The target was a DUF1064 domain-containing protein.

Target sequence: MMINKYHAKGQYYDGHYFGSTLEAKVYHLLKKYDDRLLVHPQLTLVNGKKPWRPITWKPDFYSPVFNQYIEVKGALTTEFKFKMQLINYLNPGMIEDIWFVTRNRSYRWQGIYLMNIDEFQRHLKTQEFKVNRRTSTREKSTL

Starting binder sequence: QLVIEPELEELMKNYPKIAKNIKKALGIAVEKQGNTEEAFKRIQEKFKEILKTSKSDDEVIDRIIKALKELN

Co-folded model of the target and the binder:
Amino acid sequence: MMINKYHAKGQYYDGHYFGSTLEAKVYHLLKKYDDRLLVHPQLTLVNGKKPWRPITWKPDFYSPVFNQYIEVKGALTTEFKFKMQLINYLNPGMIEDIWFVTRNRSYRWQGIYLMNIDEFQRHLKTQEFKVNRRTSTREKSTL
Amino acid sequence: QLVIEPELEELMKNYPKIAKNIKKALGIAVEKQGNTEEAFKRIQEKFKEILKTSKSDDEVIDRIIKALKELN
Repeated sequence: MMINKYHAKGQYYDGHYFGSTLEAKVYHLLKKYDDRLLVHPQLTLVNGKKPWRPITWKPDFYSPVFNQYIEVKGALTTEFKFKMQLINYLNPGMIEDIWFVTRNRSYRWQGIYLMNIDEFQRHLKTQEFKVNRRTSTREKSTL
Repeated sequence: QLVIEPELEELMKNYPKIAKNIKKALGIAVEKQGNTEEAFKRIQEKFKEILKTSKSDDEVIDRIIKALKELN
């Protein structure tokens, strides 16, 4: 069997295919907090109007619990950079609805912060605390 | 019906990694300019110039984003 840059081939979990070990690891982290996690959702950025089709984007995940899209990137490709600049042009506030995860070190690129997997794990714990506080407060309010 | 000119389609083949997003940028620009035949023609000429005179994917991206910002 050939081991190469595709050794993450065939990583299936819960009926989903993940093309990289980083993506699969992020899936497992998110599933601990959100059993309604969406995998490979499609987001419409600009509605289509003849003759143009809608402009869309497929992040790696969406979490209803956190109300966040998640984009996993091992490396900043030219295509990804262009896509992100278009998204930022169309809807600057949308960047706040996306968490970016990277492999080795956390870094910032053009106003986007990419968290490494360890920082992302800590980030999820902090975010869970915030969600639980809001849920707890809301329940006390209504009762 | 507005159709992308064959010359622009051919020029985009020189930038295969980003061609899909060039098309998206074109649609965005035309929509912001009222989606008229005149706007479509003008914007295609600008994009053709960028694709003819740029030296790299990164230069194309920078110039297209700059062009989009100038429409606002």

Every structure and binding outcome here was computed, and none was measured in an experiment.

## I28Y and I65V

The predicted binding call for I28Y with I65V was a large loss against the starting design, the first incumbent. Binder I28 had rested against target I55, Y89 and L90, and binder I65 against target F82, Q85 and L86. The mutant could not be placed reliably. Enlarging one isoleucine and trimming the other may have spoiled a close hydrophobic fit, though their effects could not be separated.

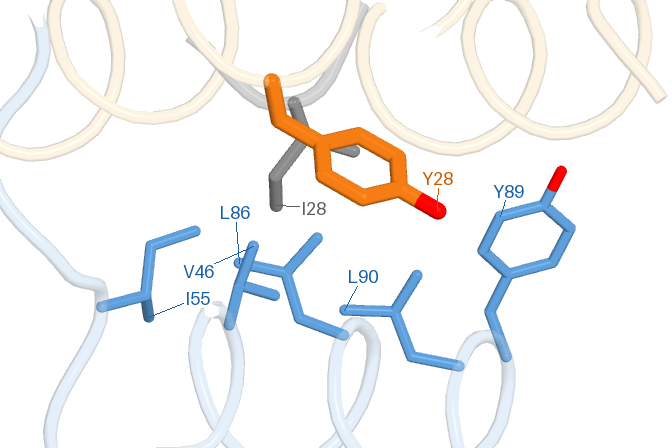
Binder I28Y, with the old side chain in gray, the new one in orange, and target V46, I55, L86, Y89 and L90 in blue. Here and below, any dashes link polar atoms that lie close in one sampled model; the text goes by what most predictions agree on, which may be fewer bonds.

## L68Q

In the prediction, the L68Q mutant seemed to bind far less strongly than the incumbent. Binder L68 had leaned on target Y89 from helix 4 and made a backbone hydrogen bond to it. With glutamine, no dependable complex emerged. A polar amide probably made a poor substitute for leucine's close, nonpolar fit against the ring.

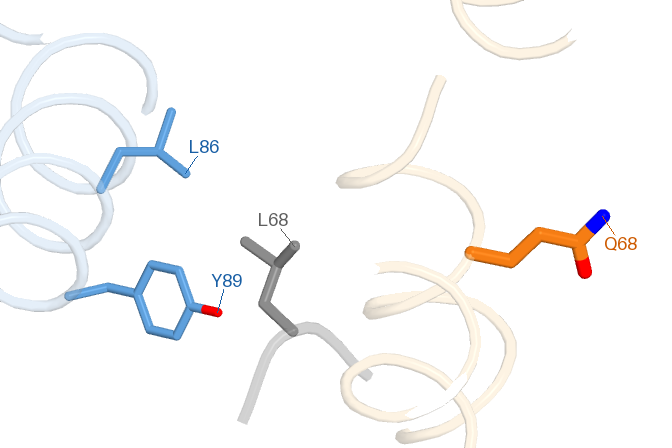
Binder L68Q laid onto the earlier design's pose, beside target L86 and Y89.

## L2F and K24E

The short version for L2F with K24E: much better predicted binding. Binder L2, in a loop, had only grazed target P51, whereas phenylalanine lay against both P51 and W52. On helix 2, binder K24 had touched target I55 and hydrogen-bonded to the backbone of T56. Glutamate kept the I55 contact and traded that bond for a salt bridge to target K83, a plausible benefit of reversing the charge.

Elsewhere, binder E31 gained a salt bridge to target K49, and binder N21 lost touch with target L86. Both replacements entered the new incumbent, although this comparison could credit neither alone.

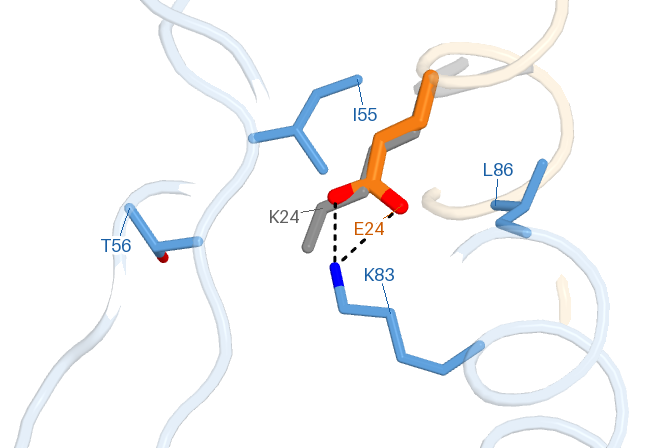
Binder K24E with target I55, T56, K83 and L86.

## I61W

For I61W, the computed binding call was a large loss. Binder I61, on helix 4, had sat against target T78 and F82, and the mutant had no trustworthy placement. Tryptophan's rigid double ring was probably too bulky for that space.

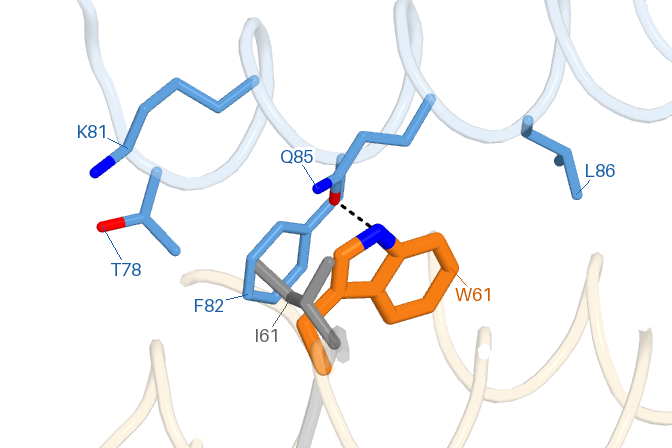
Binder I61W among target T78, K81, F82, Q85 and L86.

## N21Q

As modelled, the N21Q mutant seemed to bind about as strongly as the incumbent. Binder N21 had touched target F82, and the longer glutamine also reached E79 and L86. Meanwhile, the salt bridge from binder E31 to target K49 disappeared. The wider reach brought no net benefit, so asparagine stayed.

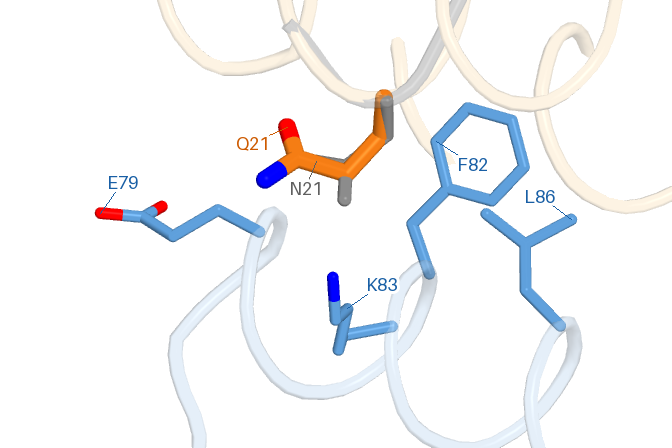
Binder N21Q near target E79, F82, K83 and L86.

## D58E

The short version for D58E: far worse predicted binding. Binder D58, on helix 4, had formed a salt bridge with target K81, but the mutant found no convincing position on the target. Glutamate carries the same charge with an extra methylene group, so the geometry of the pairing may have mattered. The contacts did not explain why the loss was so large.

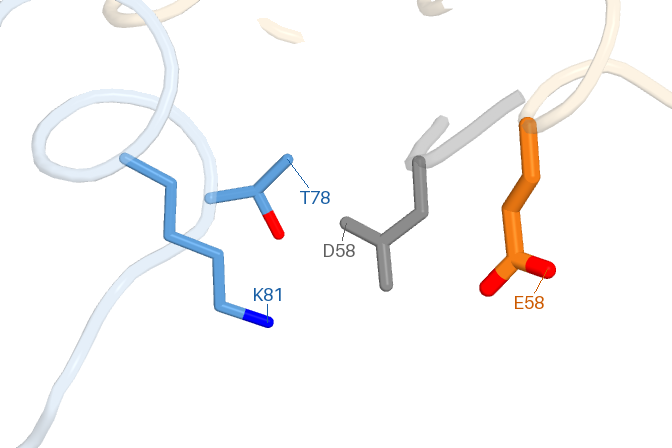
Binder D58E laid onto the earlier design's pose, with target T78 and K81.

## N21T and E24V

The predicted binding call for N21T with E24V was a loss. Binder N21 had touched target F82, while binder E24 had met target I55 and paired with K83. The mutant docked differently, with its T21 against target P64 and its V24 against target L38, Y62 and Y69. Losing the salt bridge may have contributed, but neither replacement was tested alone.

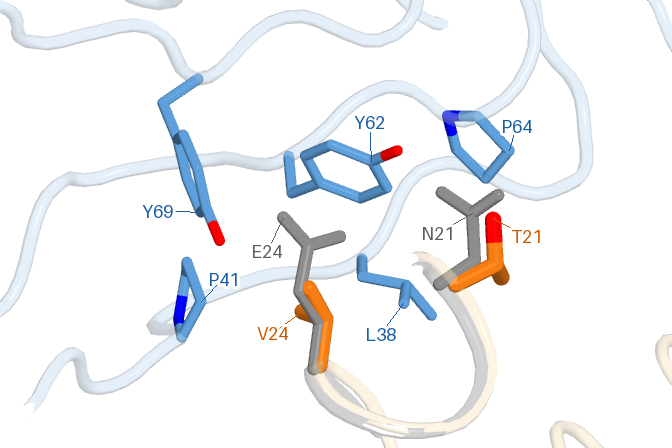
Binder E24V and N21T, with the old binder laid onto the new pose, near target L38, P41, Y62, P64 and Y69.

## A25W

The A25W mutant was expected to bind far less strongly than the incumbent. Binder A25, on helix 2, had just brushed target F82 and L86, and tryptophan left the docking uncertain. A light contact need not mean spare room: alanine probably occupied a tight gap that could not take a large ring.

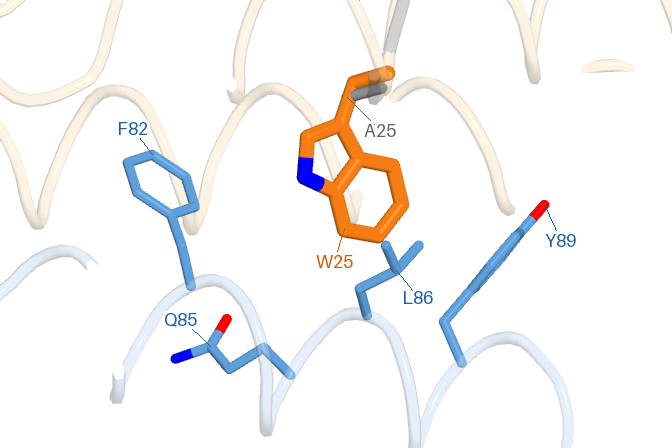
Binder A25W with target F82, Q85, L86 and Y89.

## G27I

The short version for G27I: better predicted binding. Binder G27, on helix 2, had scarcely reached target W52, while isoleucine settled against both W52 and I55. Covering those hydrophobic side chains probably helped, as might replacing a flexible glycine within a helix. The mutant became the incumbent despite losing binder V30's contact with target W52 and the salt bridges from binder E31 and D58 to target K49 and K81.

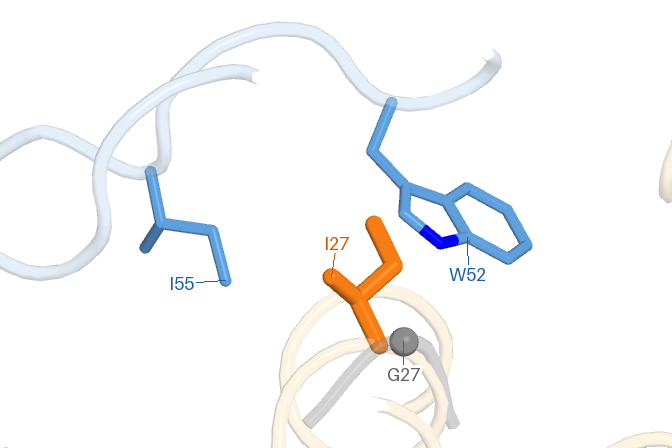
Binder G27I beside target W52 and I55.

## E31M

The computed binding call for E31M was a gain. Binder E31, a helical turn beyond I27, had only skimmed target V46. Methionine lay against target V46, K49 and W52, suggesting that a flexible, nonpolar chain suited this patch. Binder N35 also gained a hydrogen bond to the backbone of target K50, binder D57 gained one to target T78, and binder D58 recovered its salt bridge to target K81. The replacement was carried forward.

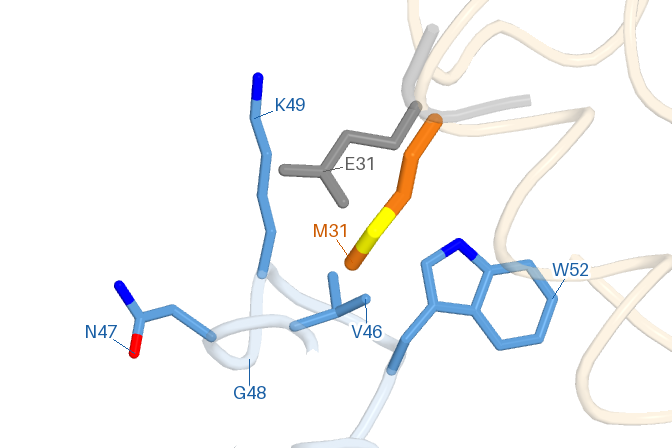
Binder E31M with target V46, N47, G48, K49 and W52.

## I64Y

In the model, the I64Y mutant seemed to bind about as well as the incumbent. Both side chains reached target F82 from helix 4, although neighbouring binder I65 lost its own contact with that ring. Tyrosine apparently redistributed the packing without improving it, and it was not kept.

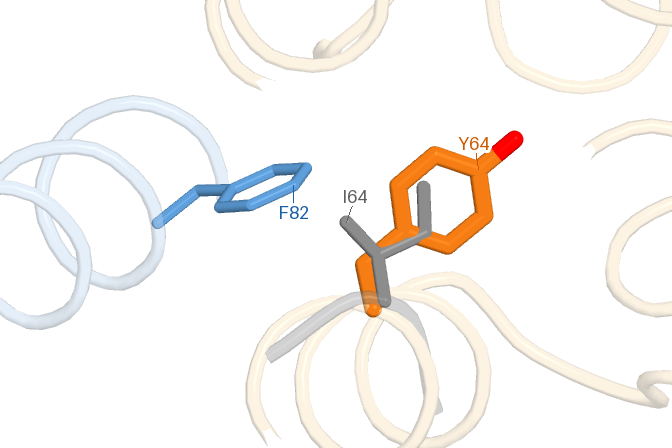
Binder I64Y beside target F82.

## I27V and I65E

The short version for I27V with I65E: worse predicted binding. Binder V27 preserved the contacts with target W52 and I55. Binder I65 had touched target F82, Q85 and L86, but glutamate retained only Q85. Binder K69 also let go of target Y89, while binder I61 gained a backbone hydrogen bond to target Q85. Putting a charge beside hydrophobic residues looked the likelier cause, though this pair alone could not establish that.

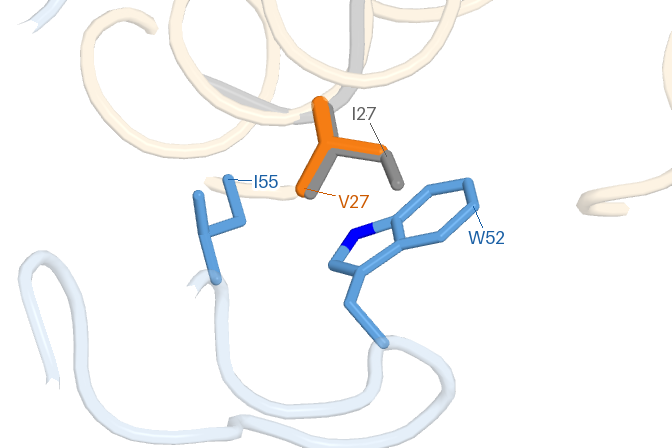
Binder I27V from the double mutant, with target W52 and I55.

## F2L

The predicted binding call for F2L was no change, and phenylalanine stayed. The restored leucine touched target P51 and W52, just as binder F2 had, though binder D57 lost its hydrogen bond to target T78. An aromatic ring seemed unnecessary here. That hinted that K24E had driven the earlier paired gain, although the binder had changed since then.

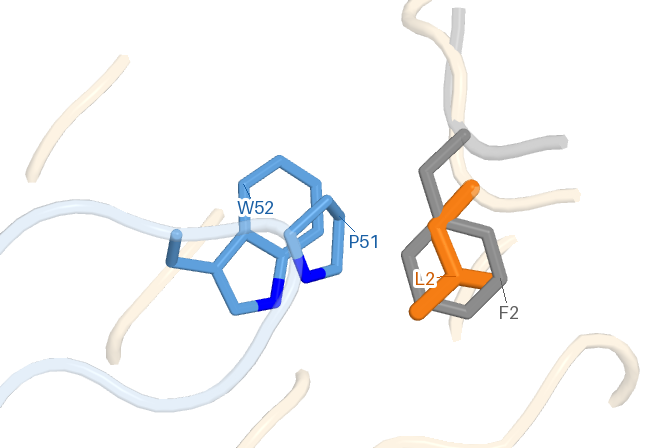
Binder F2L next to target P51 and W52.

## I61K

The I61K mutant was predicted to bind about as strongly as the incumbent. Binder I61 had touched target F82, whereas lysine stretched along T78, K81 and F82 and hydrogen-bonded to Q85. Its slender, flexible chain presumably fitted where tryptophan could not.

Binder I18 gained contact with target E79, and binder D58 lost its salt bridge while taking over from binder D57 in hydrogen bonding to target T78. Isoleucine was retained.

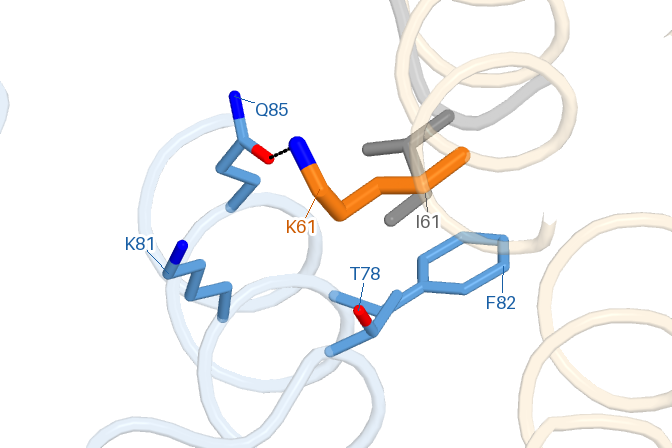
Binder I61K among target T78, K81, F82 and Q85.

## D62R

The short version for D62R: likely no change in predicted binding. Binder D62, on helix 4, had hardly touched target Q85, and arginine made no lasting contact. Binder D57 lost its hydrogen bond to target T78. Position 62 seemed too peripheral for a charge reversal to matter, and the incumbent stood.

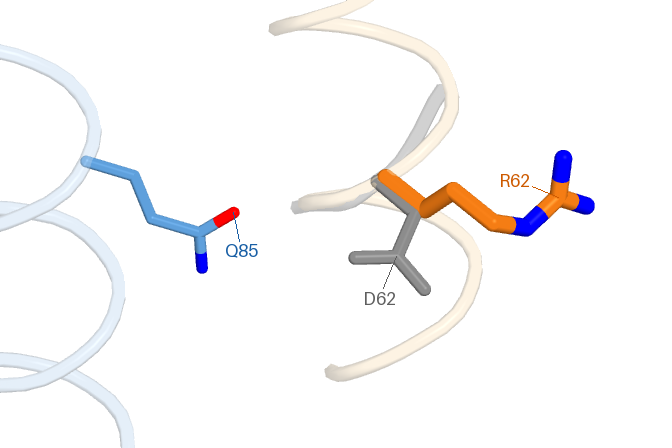
Binder D62R with target Q85.

## I27V

For I27V alone, the computed binding call was no change. Like binder I27, which was kept, valine reached target W52 and I55, so a smaller branched side chain apparently sufficed. This pointed to I65E as the source of the earlier double mutant's loss.

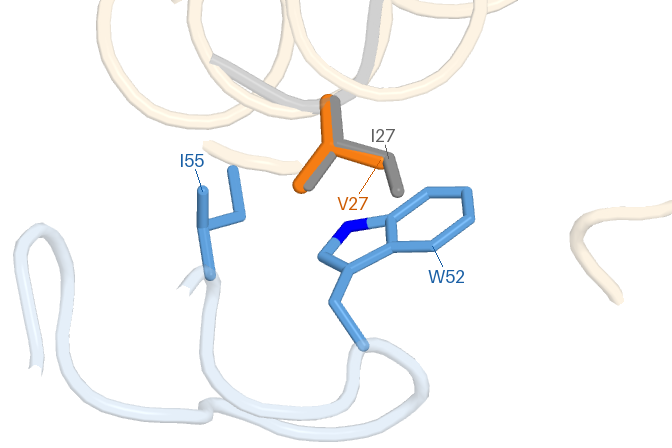
Binder I27V beside target W52 and I55.

## A25G and I28M

As modelled, the mutant carrying A25G and I28M seemed to bind far less strongly than the incumbent. Binder G25 still grazed target F82 but no longer L86. Binder M28 kept target Y89 and L90 while exchanging I55 for V46 and L86. Binder I18, I27 and M31 lost contact with target F82, I55 and K49, respectively.

New hydrogen bonds from binder K32 and D58 to target Y89 and T78 did not compensate. Glycine may have loosened helix 2, or methionine may have shifted its seating, but neither effect was isolated.

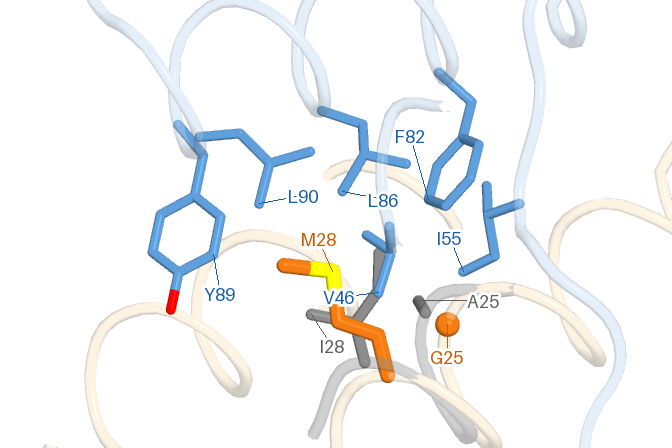
Binder I28M and A25G with target V46, I55, F82, L86, Y89 and L90.

## L68F

The short version for L68F: much worse predicted binding. Phenylalanine kept leucine's packing and backbone hydrogen bond with target Y89 and also reached L86. However, binder I28 left target Y89 and picked up V46. Binder D57 and D58 lost their polar links to target T78 and K81, although binder N72 gained a hydrogen bond to target Y89. Together with L68Q, this suggested that position 68 needed leucine's shape as well as its hydrophobicity.

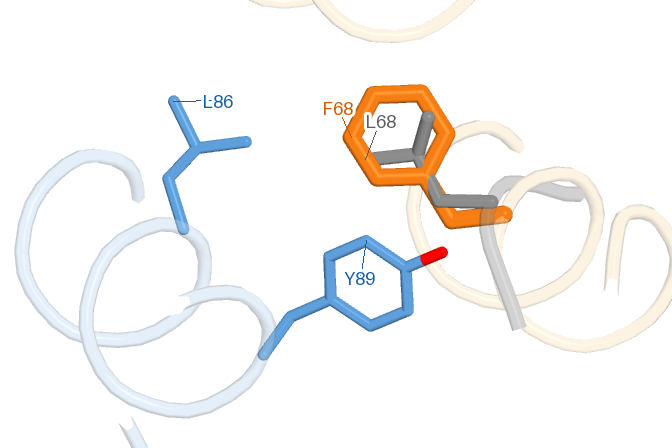
Binder L68F beside target L86 and Y89.

## I27V and M31L

The predicted binding call for I27V with M31L was no change. Binder V27 still met target W52 and I55, while binder L31 kept target K49 and W52 but lost V46. Shorter nonpolar side chains apparently covered enough of this patch, and neither replacement was carried forward.

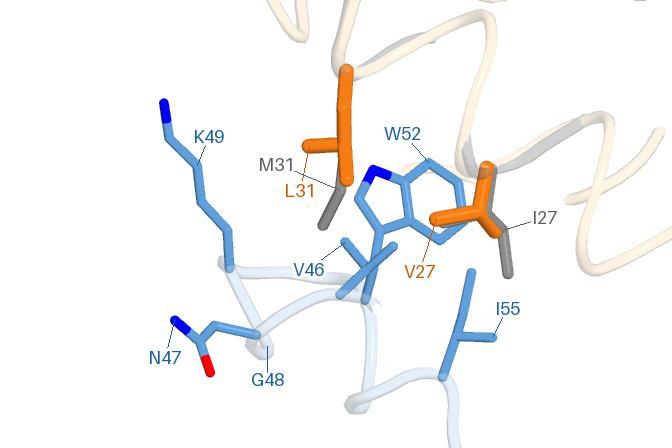
Binder M31L and I27V with target V46, N47, G48, K49, W52 and I55.

## What the predictions favored

The best design carried L2F, K24E, G27I and E31M. It had a confidently modelled interface and was predicted to bind far better than the start.

Final binder sequence: QFVIEPELEELMKNYPKIAKNIKEALIIAVMKQGNTEEAFKRIQEKFKEILKTSKSDDEVIDRIIKALKELN

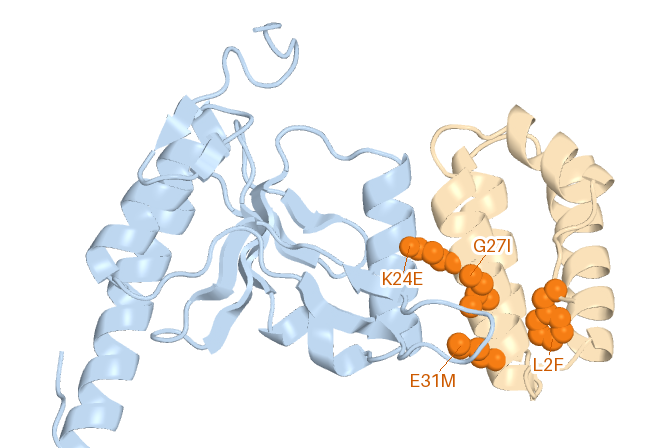
The whole final complex, with the target in pale blue, the binder in pale orange and side chains that differ from the start as orange spheres.

The predictions favored a closely fitted hydrophobic face over target F82, L86, Y89 and L90, built around a small A25 and aliphatic I28, I65 and L68 on the binder. Nearby, binder position 61 accepted isoleucine or lysine, and position 64 isoleucine or tyrosine. The patch around target W52 rewarded nonpolar coverage with more freedom of shape: isoleucine or valine at binder position 27, methionine or leucine at 31, and phenylalanine or leucine at 2.

Around these patches, the favored design paired binder E24 with target K83 and binder D58 with target K81, the latter position preferring the shorter acid. The predictions argued against tryptophan at binder positions 25 and 61, glutamate at 65, and glutamine or phenylalanine at 68. Changing binder I28 also looked risky, though it was only tested in pairs. Extra contacts were no guarantee of better predicted binding, especially when they disturbed the fit around target F82 and Y89.